# Refining a minibinder against molybdenum cofactor guanylyltransferase

The target was molybdenum cofactor guanylyltransferase from an Alphaproteobacteria bacterium.

Target sequence: MRFVGIIMDDIAAVILVGGKSSRMGQDKALLPYKGKRLVDVVADTIRAAGVSRIYVSGKIADYPSFPDLLSGCGPVSGICSCILRLSMNYKRLLFVPVDMPYLTADLIRLLVDCPAHKPHHIEGHPLPCIVPTDETVIGHADKCIQELVKKRKLSVKEFLASLNAAFVPLPEQIEKALTNTNTPEEWQEVIS

Starting binder: MELTEEQRRARLARLAMVQLLVRLLEAPPGEWEKIFEEESKKFAPENQPEYESRFRDFRESQQ

A model of the two together, with the target as the first chain:
């Protein structure tokens, strides 16, 4: 008798939109950019890098979405929730914040091409990041949620450091690609 | 590598434990014991000690 386990796909991406407590997160994904919603531009960039399975941490029409389990806890809550939910289907998860309008497919490919045995991010930038869905990462995500329930703060940098994440050096010519838009003034510069 | 049925069950149980904690956070404190008792009955007996430990830790953290 052959046992046929559940076949896992290699990679999915999760766009981090943020919860309702984020100052700009709930509306930022829907801002018009390049003739469509910002989230659609980020998703197209992810697809251009060869990642076709795309989810949202948050709530966005037309995407499979996972609302934040713990409001007001920052992006680590969404990251950990998605790790726990998607670990049955994907060997790796790519986390991409929606507020990086200059993100390029080449930058995403640097992460996708990293060795799959540990998390990776770009030097100096905890996001975007890629994580394997192995038992160490899953167990750490579980513990992080328990700490957030206890009202302890946890940054993405700390989350990755606890997993001994590696980093890819930041090439100078793509430094702009990691720009976040945190204010309406910064967004006006992007669309002007 | 393929995910075994045992691995899948363990990952599903872990997710269910996290979802219970979130449900407790959203509920009034007077309902916590009832919610825990109702949800814990849905899980395999081998997981009961861990569910009980998580519930105790949850209550302590909310004091």
């Amino acid at each position: 008798m052959r046992f046929v386990g559940i076949i896992m796909d290699d990679i999915a991406a999760v766009i981090l939109v943020g919860g309702k407590s984020s100052r700009m997160g709930q509306d930022k994904a829907l801002l018009p950019y390049k003739g469509k919603r910002l989230v659609d531009v980020v998703a197209d960039t992810i697809r251009a890098a060869g990642v076709s399975r795309i989810y949202v941490s948050g709530k966005i029409a037309d995407y499979p979405s996972f609302p934040d389990l713990l409001s007001g806890c920052g992006p680590v809550s969404g990251i950990c929730s998605c790790i726990l939910r998607l670990s049955m289907n994907y060997k790796r998860l790519l986390f991409v914040p929606v507020d990086m309008p200059y993100l390029t497919a080449d930058l995403i490919r640097l992460l996708v091409d990293c060795p799959a045995h540990k998390p990776h991010h770009i030097e100096g930038h905890p996001l975007p990041c890629i994580v394997p869905t192995d038992e160490t990462v899953i167990g750490h995500a579980d513990k992080c949620i328990q700490e957030l329930v206890k009202k302890r703060k946890l940054s993405v940098k700390e989350f990755l450091a606890s997993l001994n994440a590696a980093f890819v050096p930041l090439p100078e010519q793509i430094e702009k690609a990691l720009t976040n838009t945190n204010t309406p003034e910064e967004w006006q510069e992007v669309i002007s | 590598m393929e995910l075994t049925e045992e691995q899948r069950r363990a990952r599903l149980a872990r997710l269910a434990m996290v979802q219970l904690l979130v449900r407790l956070l959203e509920a009034p404190p007077g309902e916590w014991e009832k919610i825990f008792e109702e949800e814990s009955k849905k899980f395999a007996p081998e997981n009961q000690p861990e569910y009980e430990s998580r519930f105790r830790d949850f209550r302590e953290s909310q004091q």

All structures here were predicted, and every verdict on binding was computed from their interfaces rather than measured.

## The binder's N-terminal loop and the start of helix 1

The first mutant combined L3K and R11Q, and was a far poorer predicted binder than the starting design, which served as the initial template. In the loop, L3 had rested against target M8 and M88; the lysine instead hydrogen-bonded to the backbone of target T133. In helix 1, R11 had hydrogen-bonded to the backbones of target S87 and T133 and formed a salt bridge with E135. Glutamine kept its contacts with target M88 and I138 and found hydrogen bonds to L84 and S87, but being shorter and neutral, it lost the salt bridge. Either replacement, or both, could have caused the drop.

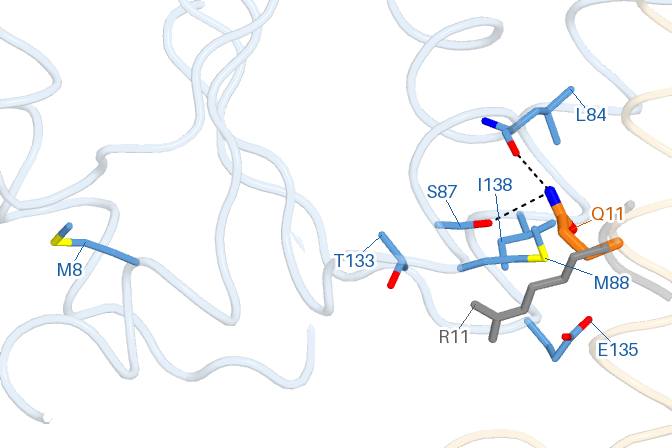
R11Q among target residues including S87, T133 and E135, with the old side chain gray, the new one orange and the target's residues blue. The close-ups each come from a single predicted structure, whose polar contacts are dashed; some don't hold up in repeat predictions, and the text doesn't count them.

E2N left predicted binding about the same. The loop glutamate had touched target I7, while asparagine only grazed F3 and I6. With hydrophobic neighbours, the charge apparently contributed little, and the template stayed as it was.

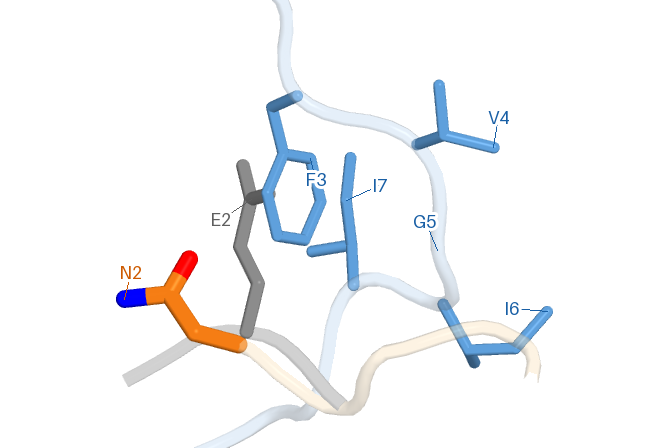
E2N beside target F3, I6 and I7.

## Helix 3 near target K150

With S61Y, the design became a better predicted binder. Serine and tyrosine both contacted target K150, but a ring offers much more surface to a lysine's aliphatic stem and can interact favorably with its charge, which may explain the gain. The binder's opposite end also picked up contacts with target M1, F3 and V4. This mutant became the template.

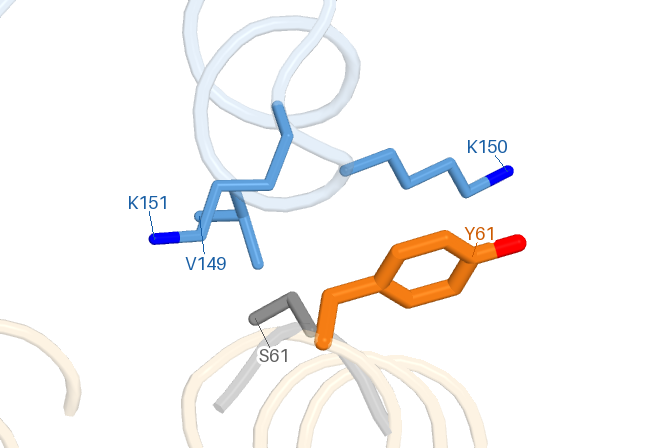
S61Y near target V149, K150 and K151, with the old binder laid onto the new pose.

Y61L gave a far poorer predicted binder. Leucine still met target K150 and reached V149 too, while several contacts with the target's N-terminus disappeared. Since both serine and leucine fared worse than tyrosine, I would infer that the site preferred the ring, and perhaps its hydroxyl, to aliphatic bulk. Y61 was kept.

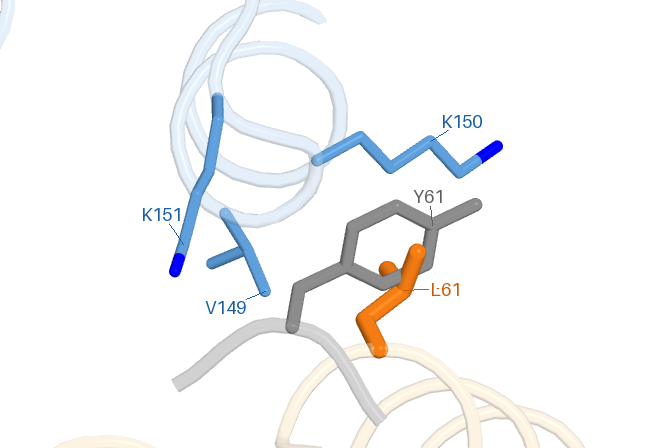
Y61L beside target V149, K150 and K151.

## Helix 1 and the loop before it

L12Q made no real difference to the prediction, and the template was retained. Glutamine lay against target M88 as leucine had, suggesting that this helix 1 contact did not need a fully hydrophobic side chain. Backbone hydrogen bonds to target R2 and V4 were lost without evident cost.

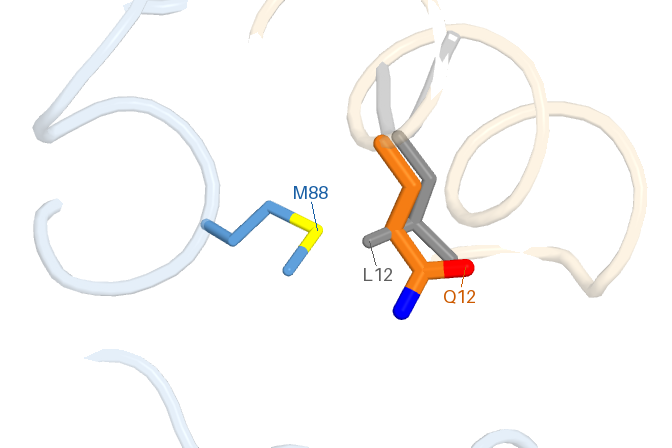
L12Q next to target M88.

The mutant carrying E5P and L15W was a poorer predicted binder. E5, at the start of helix 1, had touched target V4 and made a backbone hydrogen bond with R2; proline, which has no amide hydrogen, held no lasting contact. Further along, tryptophan took leucine's place against target R85. This mutant alone could not separate the two effects, and neither replacement was kept.

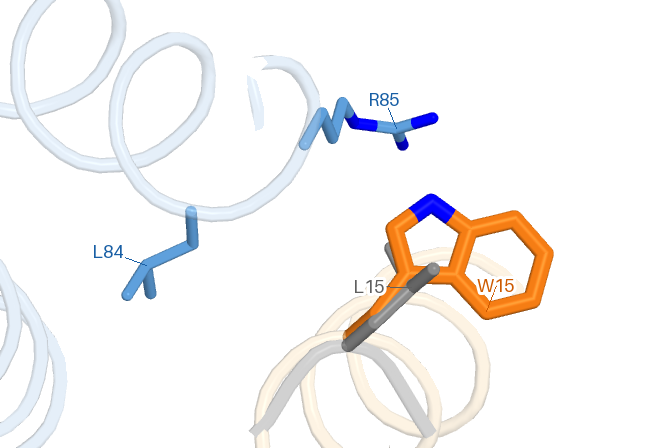
L15W, from the double mutant, near target L84 and R85.

L15W by itself also yielded a poorer predicted binder, so the tryptophan was enough to do harm. It still contacted target R85, while the binder's loop lost its hold on the target's N-terminus. Tryptophan often stacks well with arginine, but here the rigid ring may have fitted less comfortably than leucine.

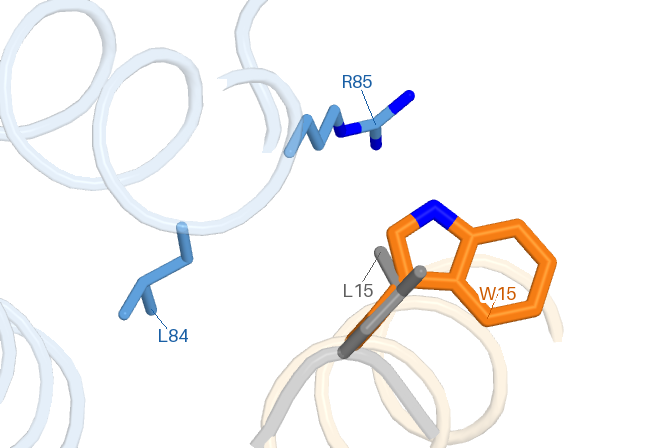
L15W alone, beside target L84 and R85.

Predicted binding was essentially unchanged by M1Q. The binder's first residue lay against target K91 whether it was methionine or glutamine, as one might expect of two flexible side chains at a chain end. The template kept its methionine.

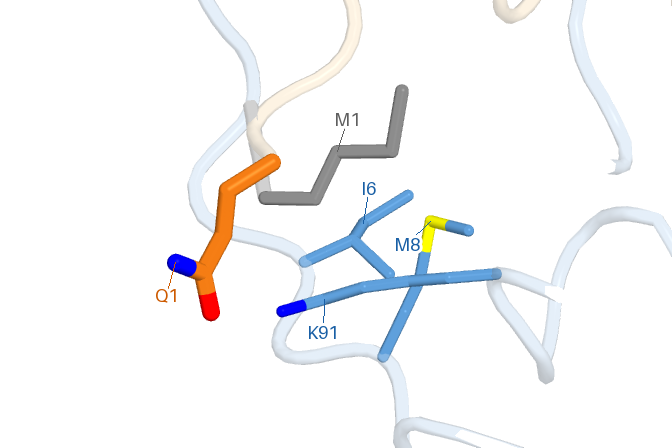
M1Q near target I6, M8 and K91.

Pairing M1Q with R14L produced neither a better nor a poorer predicted binder. Q1 now only skimmed target I6, M8 and K91. In helix 1, R14 had contacted target L84, I138 and D142, forming a salt bridge with the last; leucine stayed against L84 and D142 but gave up the rest. The salt bridge thus seemed dispensable in this setting, perhaps because leucine's hydrophobic contact compensated. The template did not change.

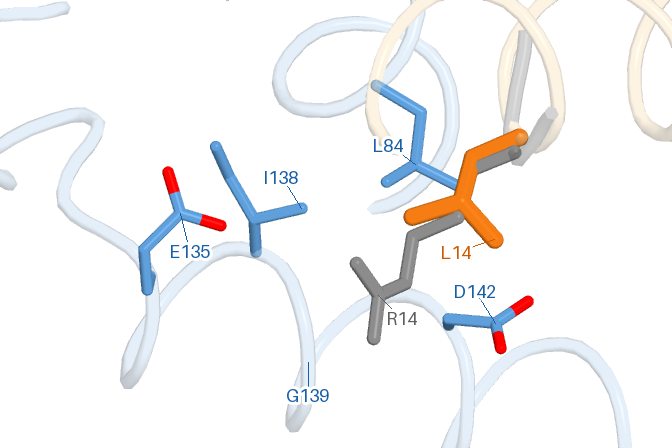
R14L near target L84, I138 and D142.

On its own, E5P came out level with the template and was not adopted. The contacts that E5 had made with target R2 and V4 vanished again, so they probably mattered little, and proline is often tolerated in a helix's first turn. This pointed to L15W as the liability in the earlier pair.

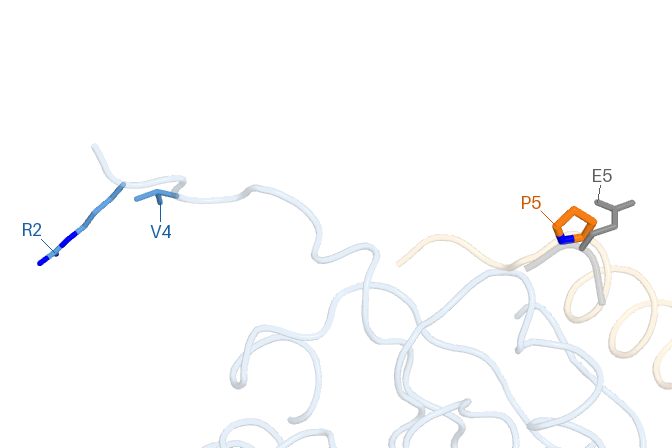
E5P beside target R2 and V4.

A poorer predicted binder resulted from M1Y with L15H. Tyrosine kept the contact with target K91 and histidine the one with R85, so the local contacts did not explain the decline. Given the tryptophan result, I would suspect the ring at binder position 15, but neither replacement was tested alone. Both were dropped.

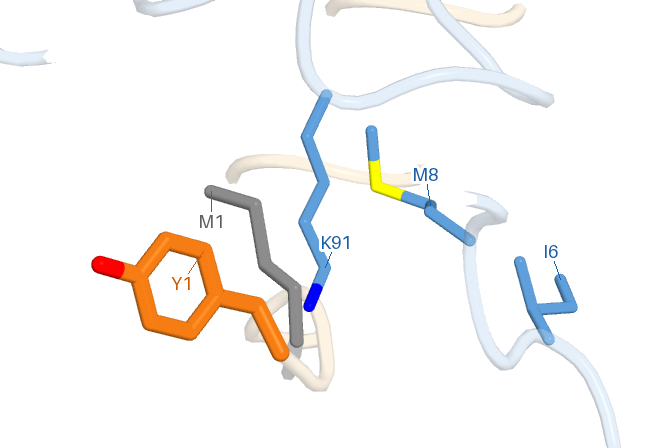
M1Y near target I6, M8 and K91.

## Helix 1 against the target's L69 loop

Together, V22A and L25A made a better predicted binder. V22 had rested on target L69, and L25 on L69 and L70. Afterwards A22 only brushed L69 and R85, while A25 still met L69 and its backbone hydrogen-bonded to target K20. Binder Y61 also reached target K151, although binder E50 came close to the like charge of D142.

Smaller side chains may have let the helix settle more comfortably against this loop, and alanine favors helices more than valine does. The credit could not be divided between them, and both went into the new template.

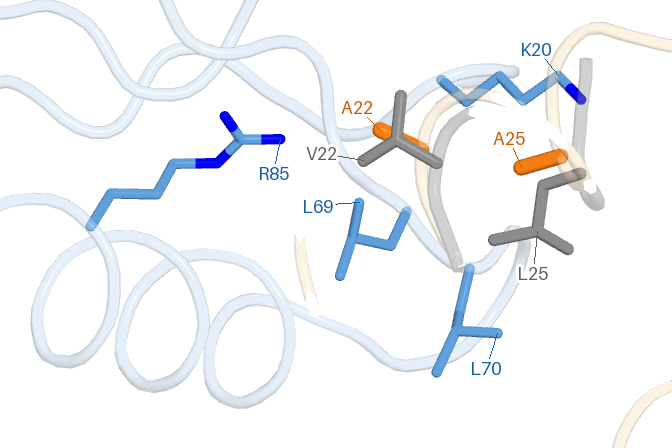
V22A and L25A near target K20, L69, L70 and R85.

## Binder position 15 and the N-terminal loop

On this template, L15W gave a poorer predicted binder. Tryptophan replaced leucine against target R85, and binder L3 gained a contact with target M8. No lost contact accounted for the result, but the repeated penalty suggested a poor local fit that the alanines had not relieved.

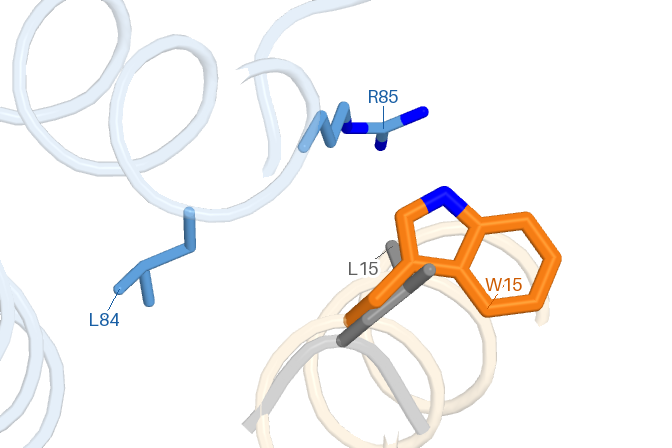
L15W in the alanine-containing template, beside target L84 and R85.

The combination of M1Q and L15W was likewise a poorer predicted binder. Q1 only grazed target I6 and K91, where methionine had rested on M8 and K91, and W15 remained against R85. Binder Q19 gained a hydrogen bond to target R85, but A25 lost target L69 and Y61 lost target K151. The tryptophan, already harmful alone, was the likelier cause, and the template stood.

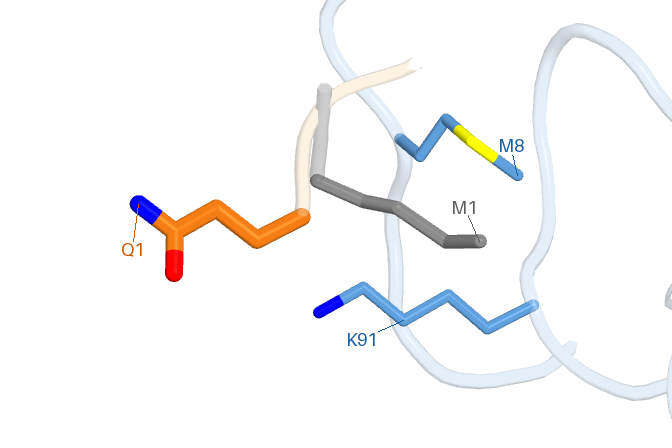
M1Q, from the mutant also carrying L15W, near target M8 and K91.

E2N had no appreciable effect on predicted binding and was left out. In this template E2 had no persistent partner, and asparagine's new contact with target F3 apparently added little.

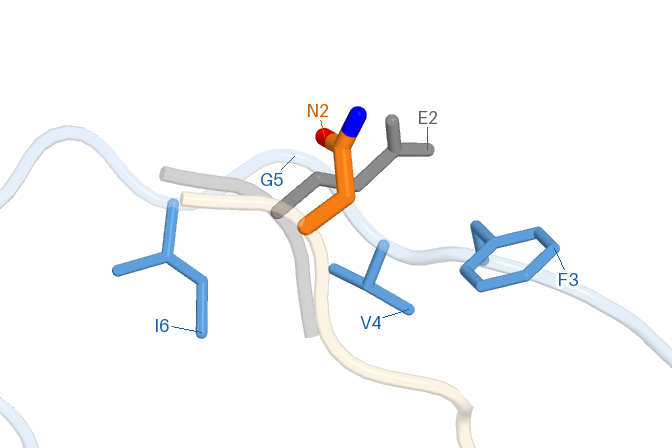
E2N near target F3, V4, G5 and I6.

M1Q alone was about as good a predicted binder as the template, which kept M1. Glutamine made only glancing contact with target M8 and K91, so methionine's closer fit there seemed to count for little.

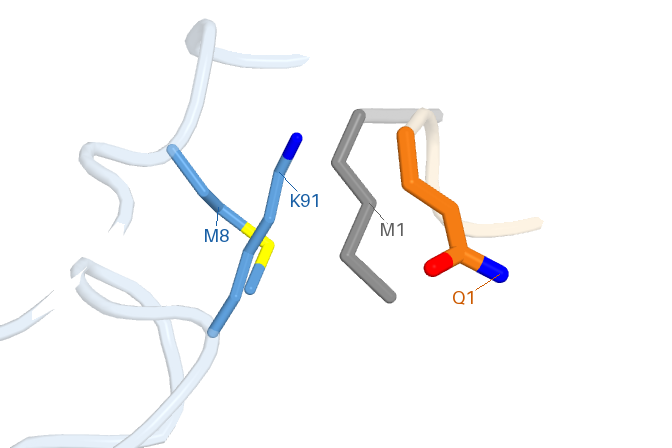
M1Q alone, beside target M8 and K91.

## What the target wants

The best design carried V22A, L25A and S61Y. It had a confidently modelled interface and was a far better predicted binder than the starting design.

Final binder: MELTEEQRRARLARLAMVQLLARLAEAPPGEWEKIFEEESKKFAPENQPEYESRFRDFREYQQ

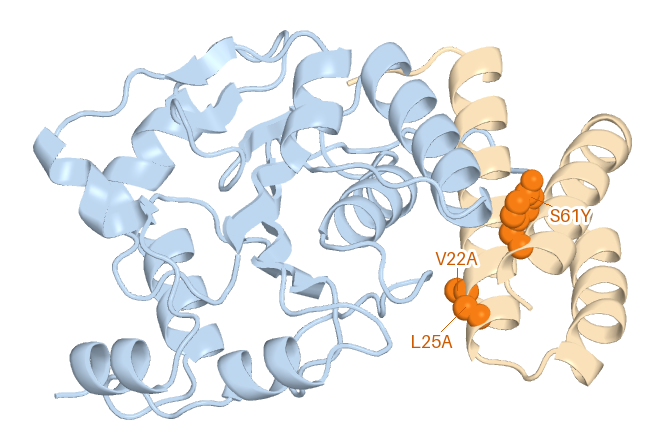
The final complex, with the target pale blue, the binder pale orange and the side chains that differ from the start as orange spheres.

The modelled interface rested on binder helices 1 and 3. In helix 1, the predictions favor leucine at position 15 against target R85, and small residues at 22 and 25, tested only as a pair, by target L69. They also favor keeping R11, which reached target S87, T133 and E135, though it was only ever replaced along with L3.

In helix 3, they favor tyrosine at 61 against target K150 and K151. Nearby, binder R54 and D57 formed salt bridges with target D142 and K150, and binder F58 and Q62 engaged target V149, but none of these was varied.

Binder positions 1, 2, 5, 12 and 14 each tolerated a replacement without predicted gain. The predictions argue against leucine at 61, tryptophan and possibly histidine at 15, and the combination of L3K with R11Q.